# An antibody Fv against a bacterial SMI1/KNR4 family protein

Target sequence: MGYNLEILNTSQVFADKKYLKEFKFANGKSFPHSYQSFATQFGWGRVLNNYLIYIPLNPQFHDSWQNAREHIKSIYMNDIDEYIDYYPDESLNLMKRMEPFAKSESGYYLFWDIYSEDSPNEFNIYATDFVGDIYLLGKDLFEVFYNLTNDTKILKECFNRTPWPKTFEGFTSIY

Starting Fv: VH: QITLKESGPTLVKPTQTLTLTCTVSGFSLTDYGVHWIRQPPGKALEWLGVIYRNGYTRYNAAFMSRLTITKDNSKNQVVLTMNNMDPVDTATYYCARSEPGIRYFSYWGQGTLVTVSS VL: DIQMTQSPSSLSASVGDRVTITCKASQDIYKSLAWYQQKPGKAPKLLIYDRRTRATGVPDRFSGSGYGTDFTFTISSLQPEDIATYFCQQDNRFPYTFGQGTKLEIK

The site on this SMI1/KNR4 family protein includes a helical face, running from Asn67 to Tyr86, and nearby loops and strands carrying Asp63, Lys103 to Tyr108, and Asp129 to Asp133. It mixes acidic side chains with aromatic rings.

Binder residues are marked heavy or light and numbered sequentially along each chain; unmarked residues belong to the target. Every structure and binding outcome here comes from computation rather than measurement. Each round alters the working design, the best variant so far, and is compared with it.

## The helical face and its neighbouring loops

Problem: In round 1, would heavy tyrosine 56 to threonine with light phenylalanine 94 to lysine help or hurt the interaction?

Solution: Hurt, and badly, by prediction. Heavy Tyr56 rests against target Tyr86, and light Phe94 against Asp79. The variant cannot be placed reliably, so its contacts are unknown. Losing aromatic packing may be the cause, but neither substitution can be singled out.

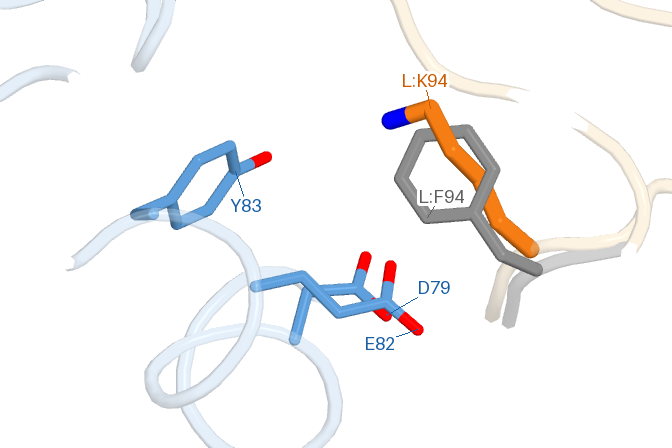
Light phenylalanine 94 to lysine, overlaid on the earlier pose, with the old side chain gray, the new one orange, and target Asp79, Glu82 and Tyr83 blue. In every panel, a dashed line is a polar contact in that particular model; the text counts only contacts that most of the models share.

Problem: Would round 2's light lysine 31 to glutamine disrupt binding?

Solution: No, it enhances predicted binding and is kept. Light Gln31 still lies against His71, although the lysine's salt bridge to Asp63 disappears, as does light Arg51's hydrogen bond to His62. These losses do not explain the gain; possibly a neutral side chain sits more comfortably near target Lys103.

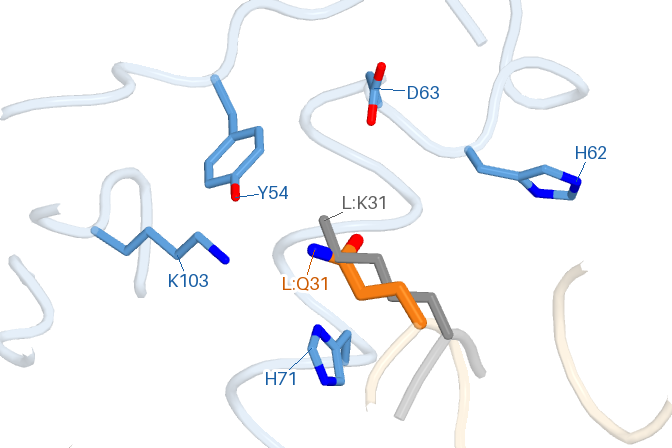
Light lysine 31 to glutamine, with target Asp63, His71 and Lys103.

Problem: Does round 3, heavy proline 100 to asparagine with heavy isoleucine 102 to asparagine, make a better binder?

Solution: Yes, it is the better predicted binder, and both substitutions carry forward. Heavy Asn100 settles against Tyr108 and Asp129, which the proline only grazes. Heavy Asn102 skims Glu105 to Gly107, whereas the isoleucine presses on Gly107. Polar side chains and a freer backbone may fit this polar loop better.

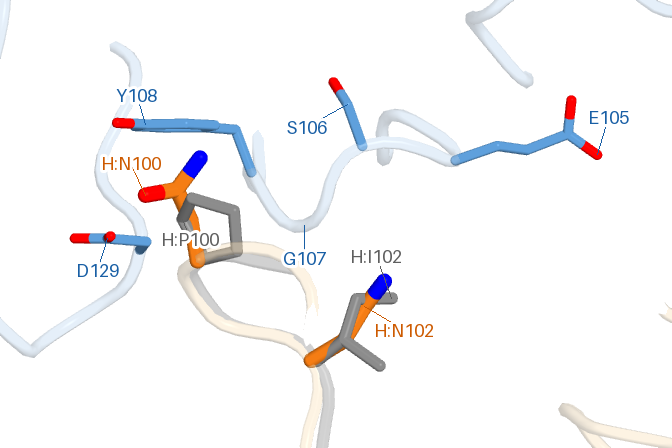
Heavy proline 100 and isoleucine 102 to asparagine, with target Glu105 to Tyr108 and Asp129.

Problem: Does round 4, heavy arginine 53 to phenylalanine with heavy arginine 103 to valine, bind better or worse?

Solution: Far worse; predicted binding drops sharply. In the working design, heavy Arg53 forms a salt bridge with Asp129 and heavy Arg103 hydrogen-bonds to Tyr83. The variant has no dependable pose, but neither hydrophobic side chain could supply those bonds.

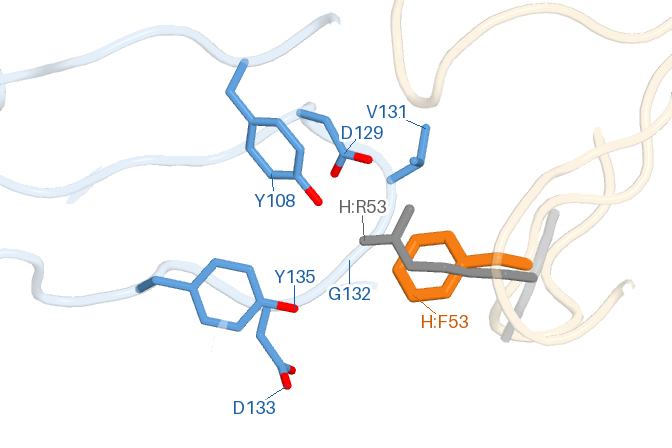
Heavy arginine 53 to phenylalanine, overlaid on the earlier pose, with target Asp129, Val131 and Asp133.

## Around target His71 and Asp63

Problem: Is round 5's light tyrosine 30 to threonine an upgrade?

Solution: No, a predicted downgrade. The tyrosine spans Glu70, His71 and Ser74, while threonine touches and hydrogen-bonds to His71 alone. Light Ser32 also loses its bond to His71. New links from light Arg52 to Asp63 and light Asn92 to Asn78 apparently cannot replace the ring's broad coverage of the helix.

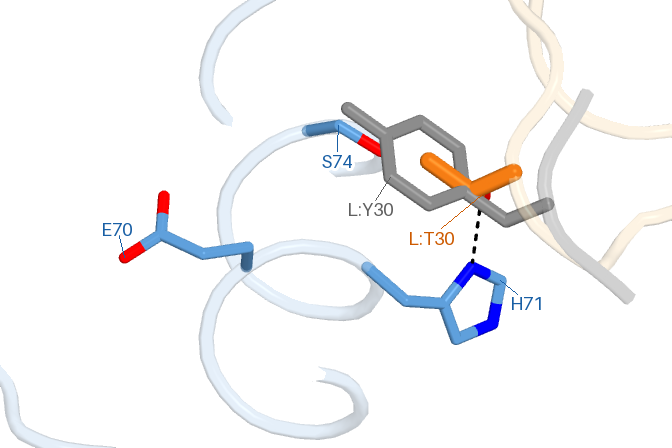
Light tyrosine 30 to threonine, with target Glu70, His71 and Ser74.

Problem: In round 6, would heavy arginine 53 to aspartate with light glutamine 31 to tyrosine help or hurt?

Solution: Hurt, by a wide computed margin. Heavy Asp53 puts a negative charge beside Asp129, where arginine makes a salt bridge, and heavy Thr57 loses its backbone hydrogen bond to Tyr86. Light Tyr31 adds hydrogen bonds to Tyr54 and His71, so charge repulsion is the likelier cause, though it is not tested alone.

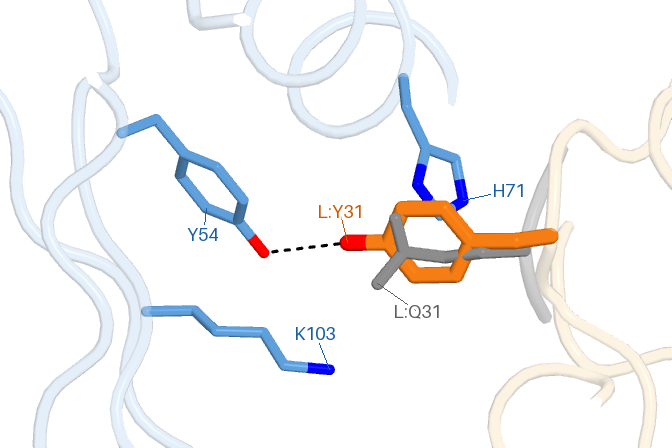
Light glutamine 31 to tyrosine, with target Tyr54, His71 and Lys103.

Problem: Would round 7, light serine 32 to glycine with light arginine 52 to tyrosine, disrupt binding?

Solution: No, modelled binding improves, and both join the working design. Light Tyr52 keeps the arginine's contact with Tyr175 and adds packing and a hydrogen bond to Asp63. Light Gly32 gives up the serine's bond to His71, while heavy Arg53 gains a salt bridge to Asp133. The tyrosine's ring and hydroxyl plausibly suit this patch, but the gain belongs to the pair.

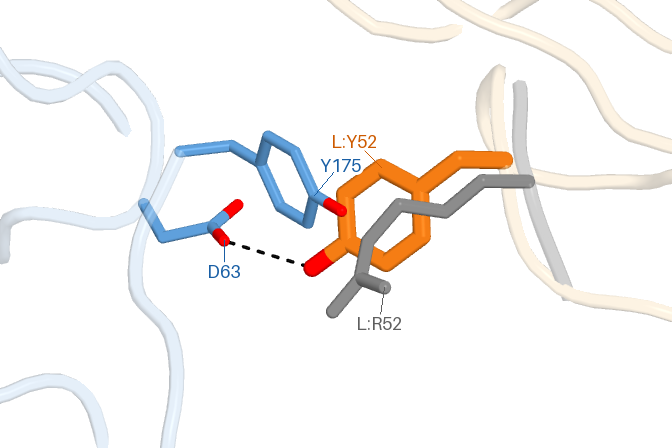
Light arginine 52 to tyrosine, with target Asp63 and Tyr175.

Problem: Does round 8, light glutamine 31 to lysine with light glycine 32 to serine, make a better binder?

Solution: No, it is predicted to be poorer. Light Lys31 regains its salt bridge to Asp63 and light Ser32 its hydrogen bond to His71. However, light Tyr30 loses contact with Glu70 and light Asn92 its bond to Ser74, suggesting a poorer fit along the helix.

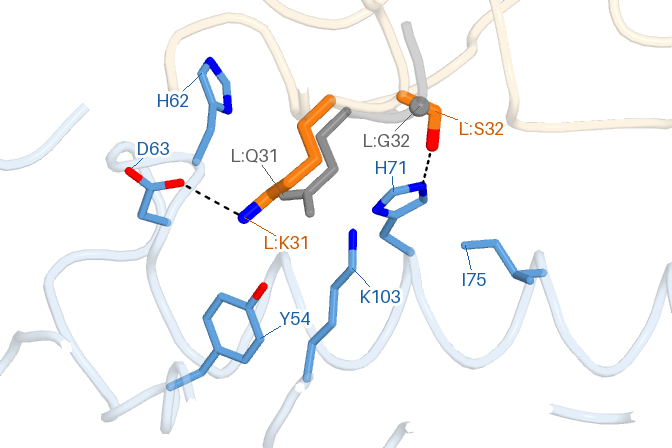
Light glutamine 31 to lysine and glycine 32 to serine, with target Asp63, His71 and Lys103.

## The heavy loops and their light-chain neighbours

Problem: Does round 9, heavy asparagine 100 to tryptophan with heavy asparagine 102 to serine, bind better or worse?

Solution: Much worse, by prediction. Heavy Trp100 keeps the Tyr108 contact, reaches Phe159 and makes a backbone hydrogen bond with Gly107; heavy Ser102, like the asparagine, only brushes the target. Elsewhere, heavy Arg53 loses its bridge to Asp133, heavy Glu99 its packing against Ser106, and light Tyr52 its packing against Asp63. The bulky ring may displace the surrounding loops.

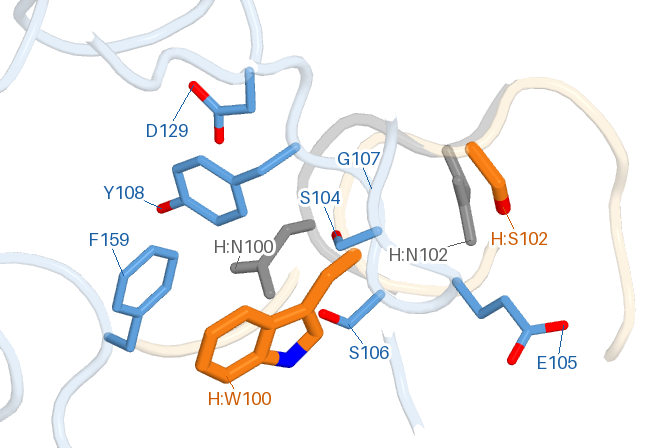
Heavy asparagine 100 to tryptophan and asparagine 102 to serine, with target Gly107, Tyr108 and Phe159.

Problem: Is round 10, heavy tyrosine 52 to threonine with heavy arginine 53 to lysine, an upgrade?

Solution: No, a steep predicted downgrade. Heavy Tyr52 lies against Tyr86 and Val131, whereas threonine scarcely reaches Tyr86. Heavy Lys53 keeps the salt bridge to Asp129 but not to Asp133. Since the positive charge survives, the missing ring may matter more.

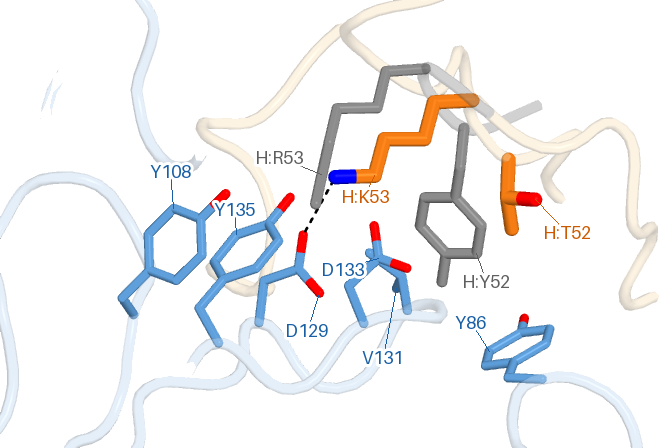
Heavy tyrosine 52 to threonine and arginine 53 to lysine, with target Tyr86, Asp129, Val131 and Asp133.

Problem: In round 11, would heavy asparagine 102 to lysine with light glutamine 31 to lysine help or hurt?

Solution: Hurt, severely, in the model. Beforehand, heavy Asn102 skims Ser104 to Gly107 and light Gln31 rests on His71. No reliable pose emerges afterwards, so contacts cannot explain the drop. A long lysine may be hard to accommodate beside that target loop.

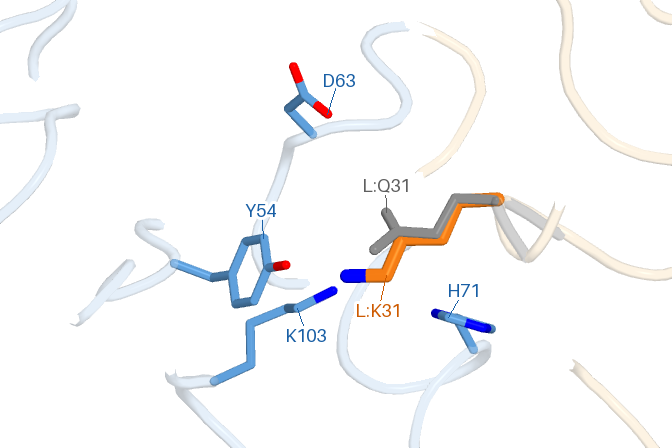
Light glutamine 31 to lysine, overlaid on the earlier pose, with target Asp63, His71 and Lys103.

Problem: Would round 12, light tyrosine 30 to glutamine with light arginine 93 to tyrosine, disrupt binding?

Solution: Yes, predicted binding weakens. Light Gln30 hydrogen-bonds to His71 and Ser74 but lacks the ring's packing against Glu70 and Ser74. Light Tyr93 leans on Asn78, abandoning the arginine's salt bridge to Asp79, although heavy Arg58 gains one there. As in round 5, new polar bonds seem a poor exchange for broad packing.

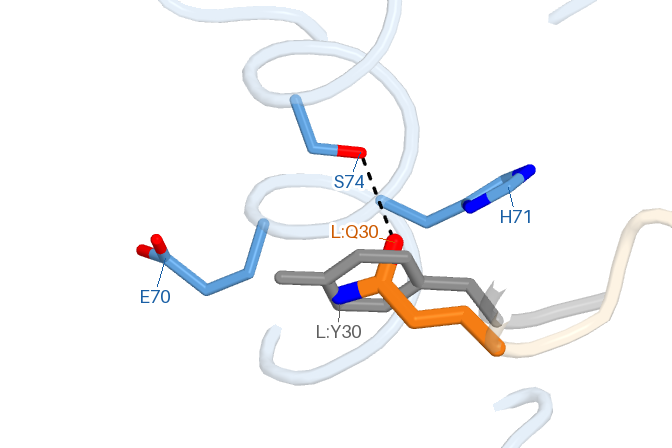
Light tyrosine 30 to glutamine, with target Glu70, His71 and Ser74.

Problem: Does round 13, heavy arginine 53 to lysine with heavy serine 106 to aspartate, make a better binder?

Solution: Yes, it is computed to bind better, and both are kept. Heavy Lys53 retains the salt bridge to Asp133 and trades the one to Asp129 for a hydrogen bond to Tyr108. Light Tyr49 gains a bond to Glu105, light Asn92 a backbone bond to Asn78, and heavy Asn100 packing against Gly107. Heavy position 106 has no lasting target contact before or after, so any contribution is probably indirect.

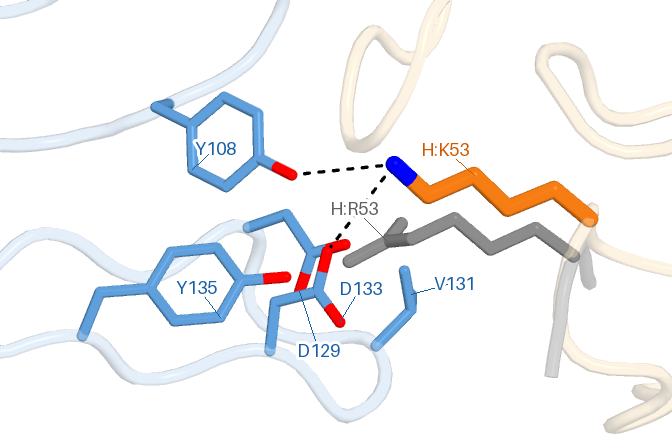
Heavy arginine 53 to lysine, with target Tyr108, Asp129 and Asp133.

## Target Tyr86 and the Ser106 loop

Problem: Does round 14, heavy tyrosine 56 to arginine with light glutamine 31 to lysine, bind better or worse?

Solution: Neither; predicted binding is about the same, and the working design stands. Heavy Arg56 preserves the packing against Tyr86 and bonds to its backbone. Light Lys31 stays on His71 and bonds to Tyr54, but sits near the like-charged Lys103. Gains and costs may cancel.

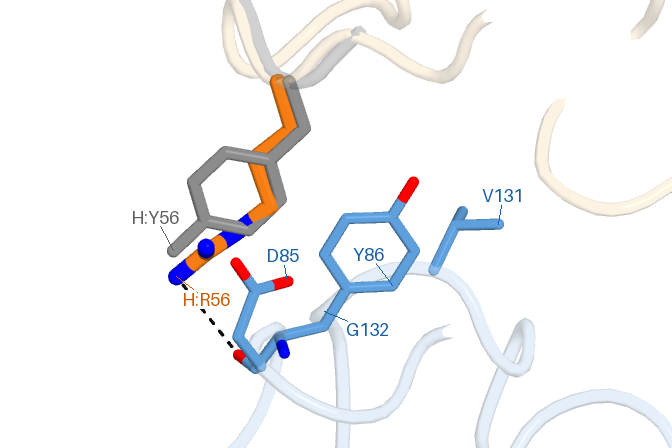
Heavy tyrosine 56 to arginine, with target Asp85, Tyr86 and Val131.

Problem: Is round 15, heavy glutamate 99 to histidine with light asparagine 92 to threonine, an upgrade?

Solution: No, a modelled downgrade. Heavy His99 keeps the Ser106 contact and bonds to that residue's backbone, while heavy Asn100 loses its own bond there and its packing against Gly107 and Tyr108. Light Thr92 turns to His71, giving up bonds to Ser74 and Asn78. Either rearrangement could be responsible.

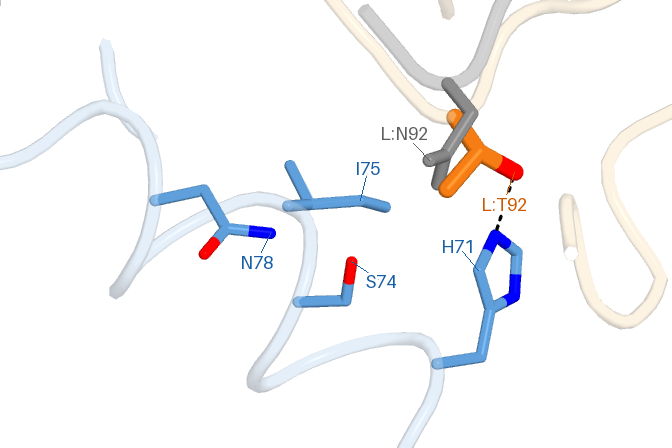
Light asparagine 92 to threonine, with target His71, Ser74 and Asn78.

Problem: In round 16, would heavy tyrosine 104 to lysine help or hurt?

Solution: Hurt, the prediction says. Both side chains merely graze Glu105, yet heavy Asn100 again loses its hold on Ser106 to Tyr108 and meets Asp129 instead. The tyrosine may therefore support the shape of its own loop.

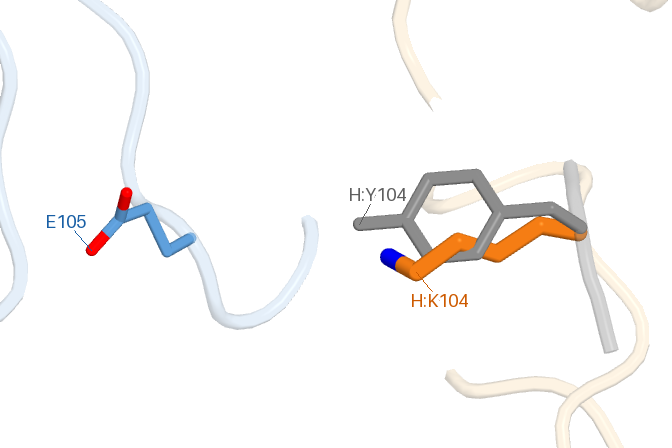
Heavy tyrosine 104 to lysine, with target Glu105.

Problem: Would round 17, heavy asparagine 100 to proline with light tyrosine 52 to arginine, disrupt binding?

Solution: Yes, predicted binding is heavily disrupted. Heavy Pro100 touches Tyr108 and Asp129 but loses the hydrogen bond to Ser106, and neither it nor heavy Asn102 now rests on Gly107. Light Arg52 stays against Tyr175 and forms a salt bridge to Asp63 in place of the tyrosine's packing and hydrogen bond. The added charge pairing apparently cannot offset the looser fit.

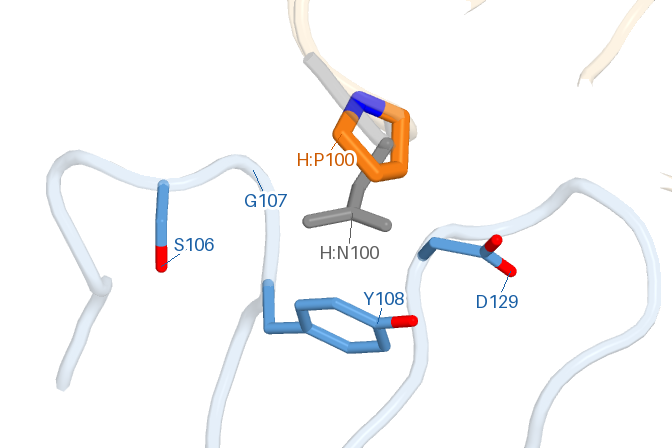
Heavy asparagine 100 to proline, with target Ser106, Gly107, Tyr108 and Asp129.

## The whole interface

The best design is that of round 13, predicted to bind far better than the start, with a confidently modelled interface. It carries heavy Lys53, Asn100, Asn102 and Asp106, and light Gln31, Gly32 and Tyr52.

Final Fv: VH: QITLKESGPTLVKPTQTLTLTCTVSGFSLTDYGVHWIRQPPGKALEWLGVIYKNGYTRYNAAFMSRLTITKDNSKNQVVLTMNNMDPVDTATYYCARSENGNRYFDYWGQGTLVTVSS VL: DIQMTQSPSSLSASVGDRVTITCKASQDIYQGLAWYQQKPGKAPKLLIYDRYTRATGVPDRFSGSGYGTDFTFTISSLQPEDIATYFCQQDNRFPYTFGQGTKLEIK

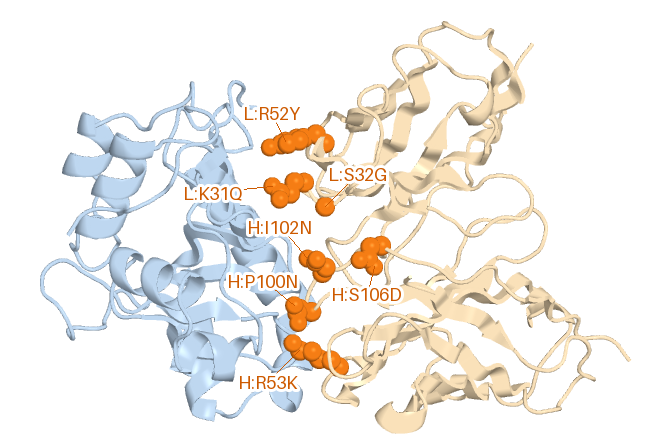
The final complex, with the target pale blue, the binder pale orange and side chains that differ from the start as orange spheres.

Along the target's helical face, the predictions favor broad packing: light Tyr30 across Glu70, His71 and Ser74, light Phe94 against Asp79, and a large side chain at heavy 56 against Tyr86. Tyrosines also appear to suit heavy 52, beside Val131, and light 52, between Asp63 and Tyr175.

The favored design matches charges locally. Heavy 53 offers lysine or arginine to the Asp129 and Asp133 patch, heavy Arg58 and heavy Arg103 meet Asp79, and light Asp50 pairs with Lys103. At light 31, neutral glutamine is preferred to lysine when compared alone. The Glu105 to Gly107 backbone suits the compact asparagines at heavy 100 and 102, probably supported by heavy Tyr104.

The predictions argue against shrinking the packing aromatics, removing the positive charge at heavy 53, or crowding heavy 100 and 102, though much of this rests on paired substitutions. They favor a new hydrogen bond or salt bridge mainly when the surrounding fit survives.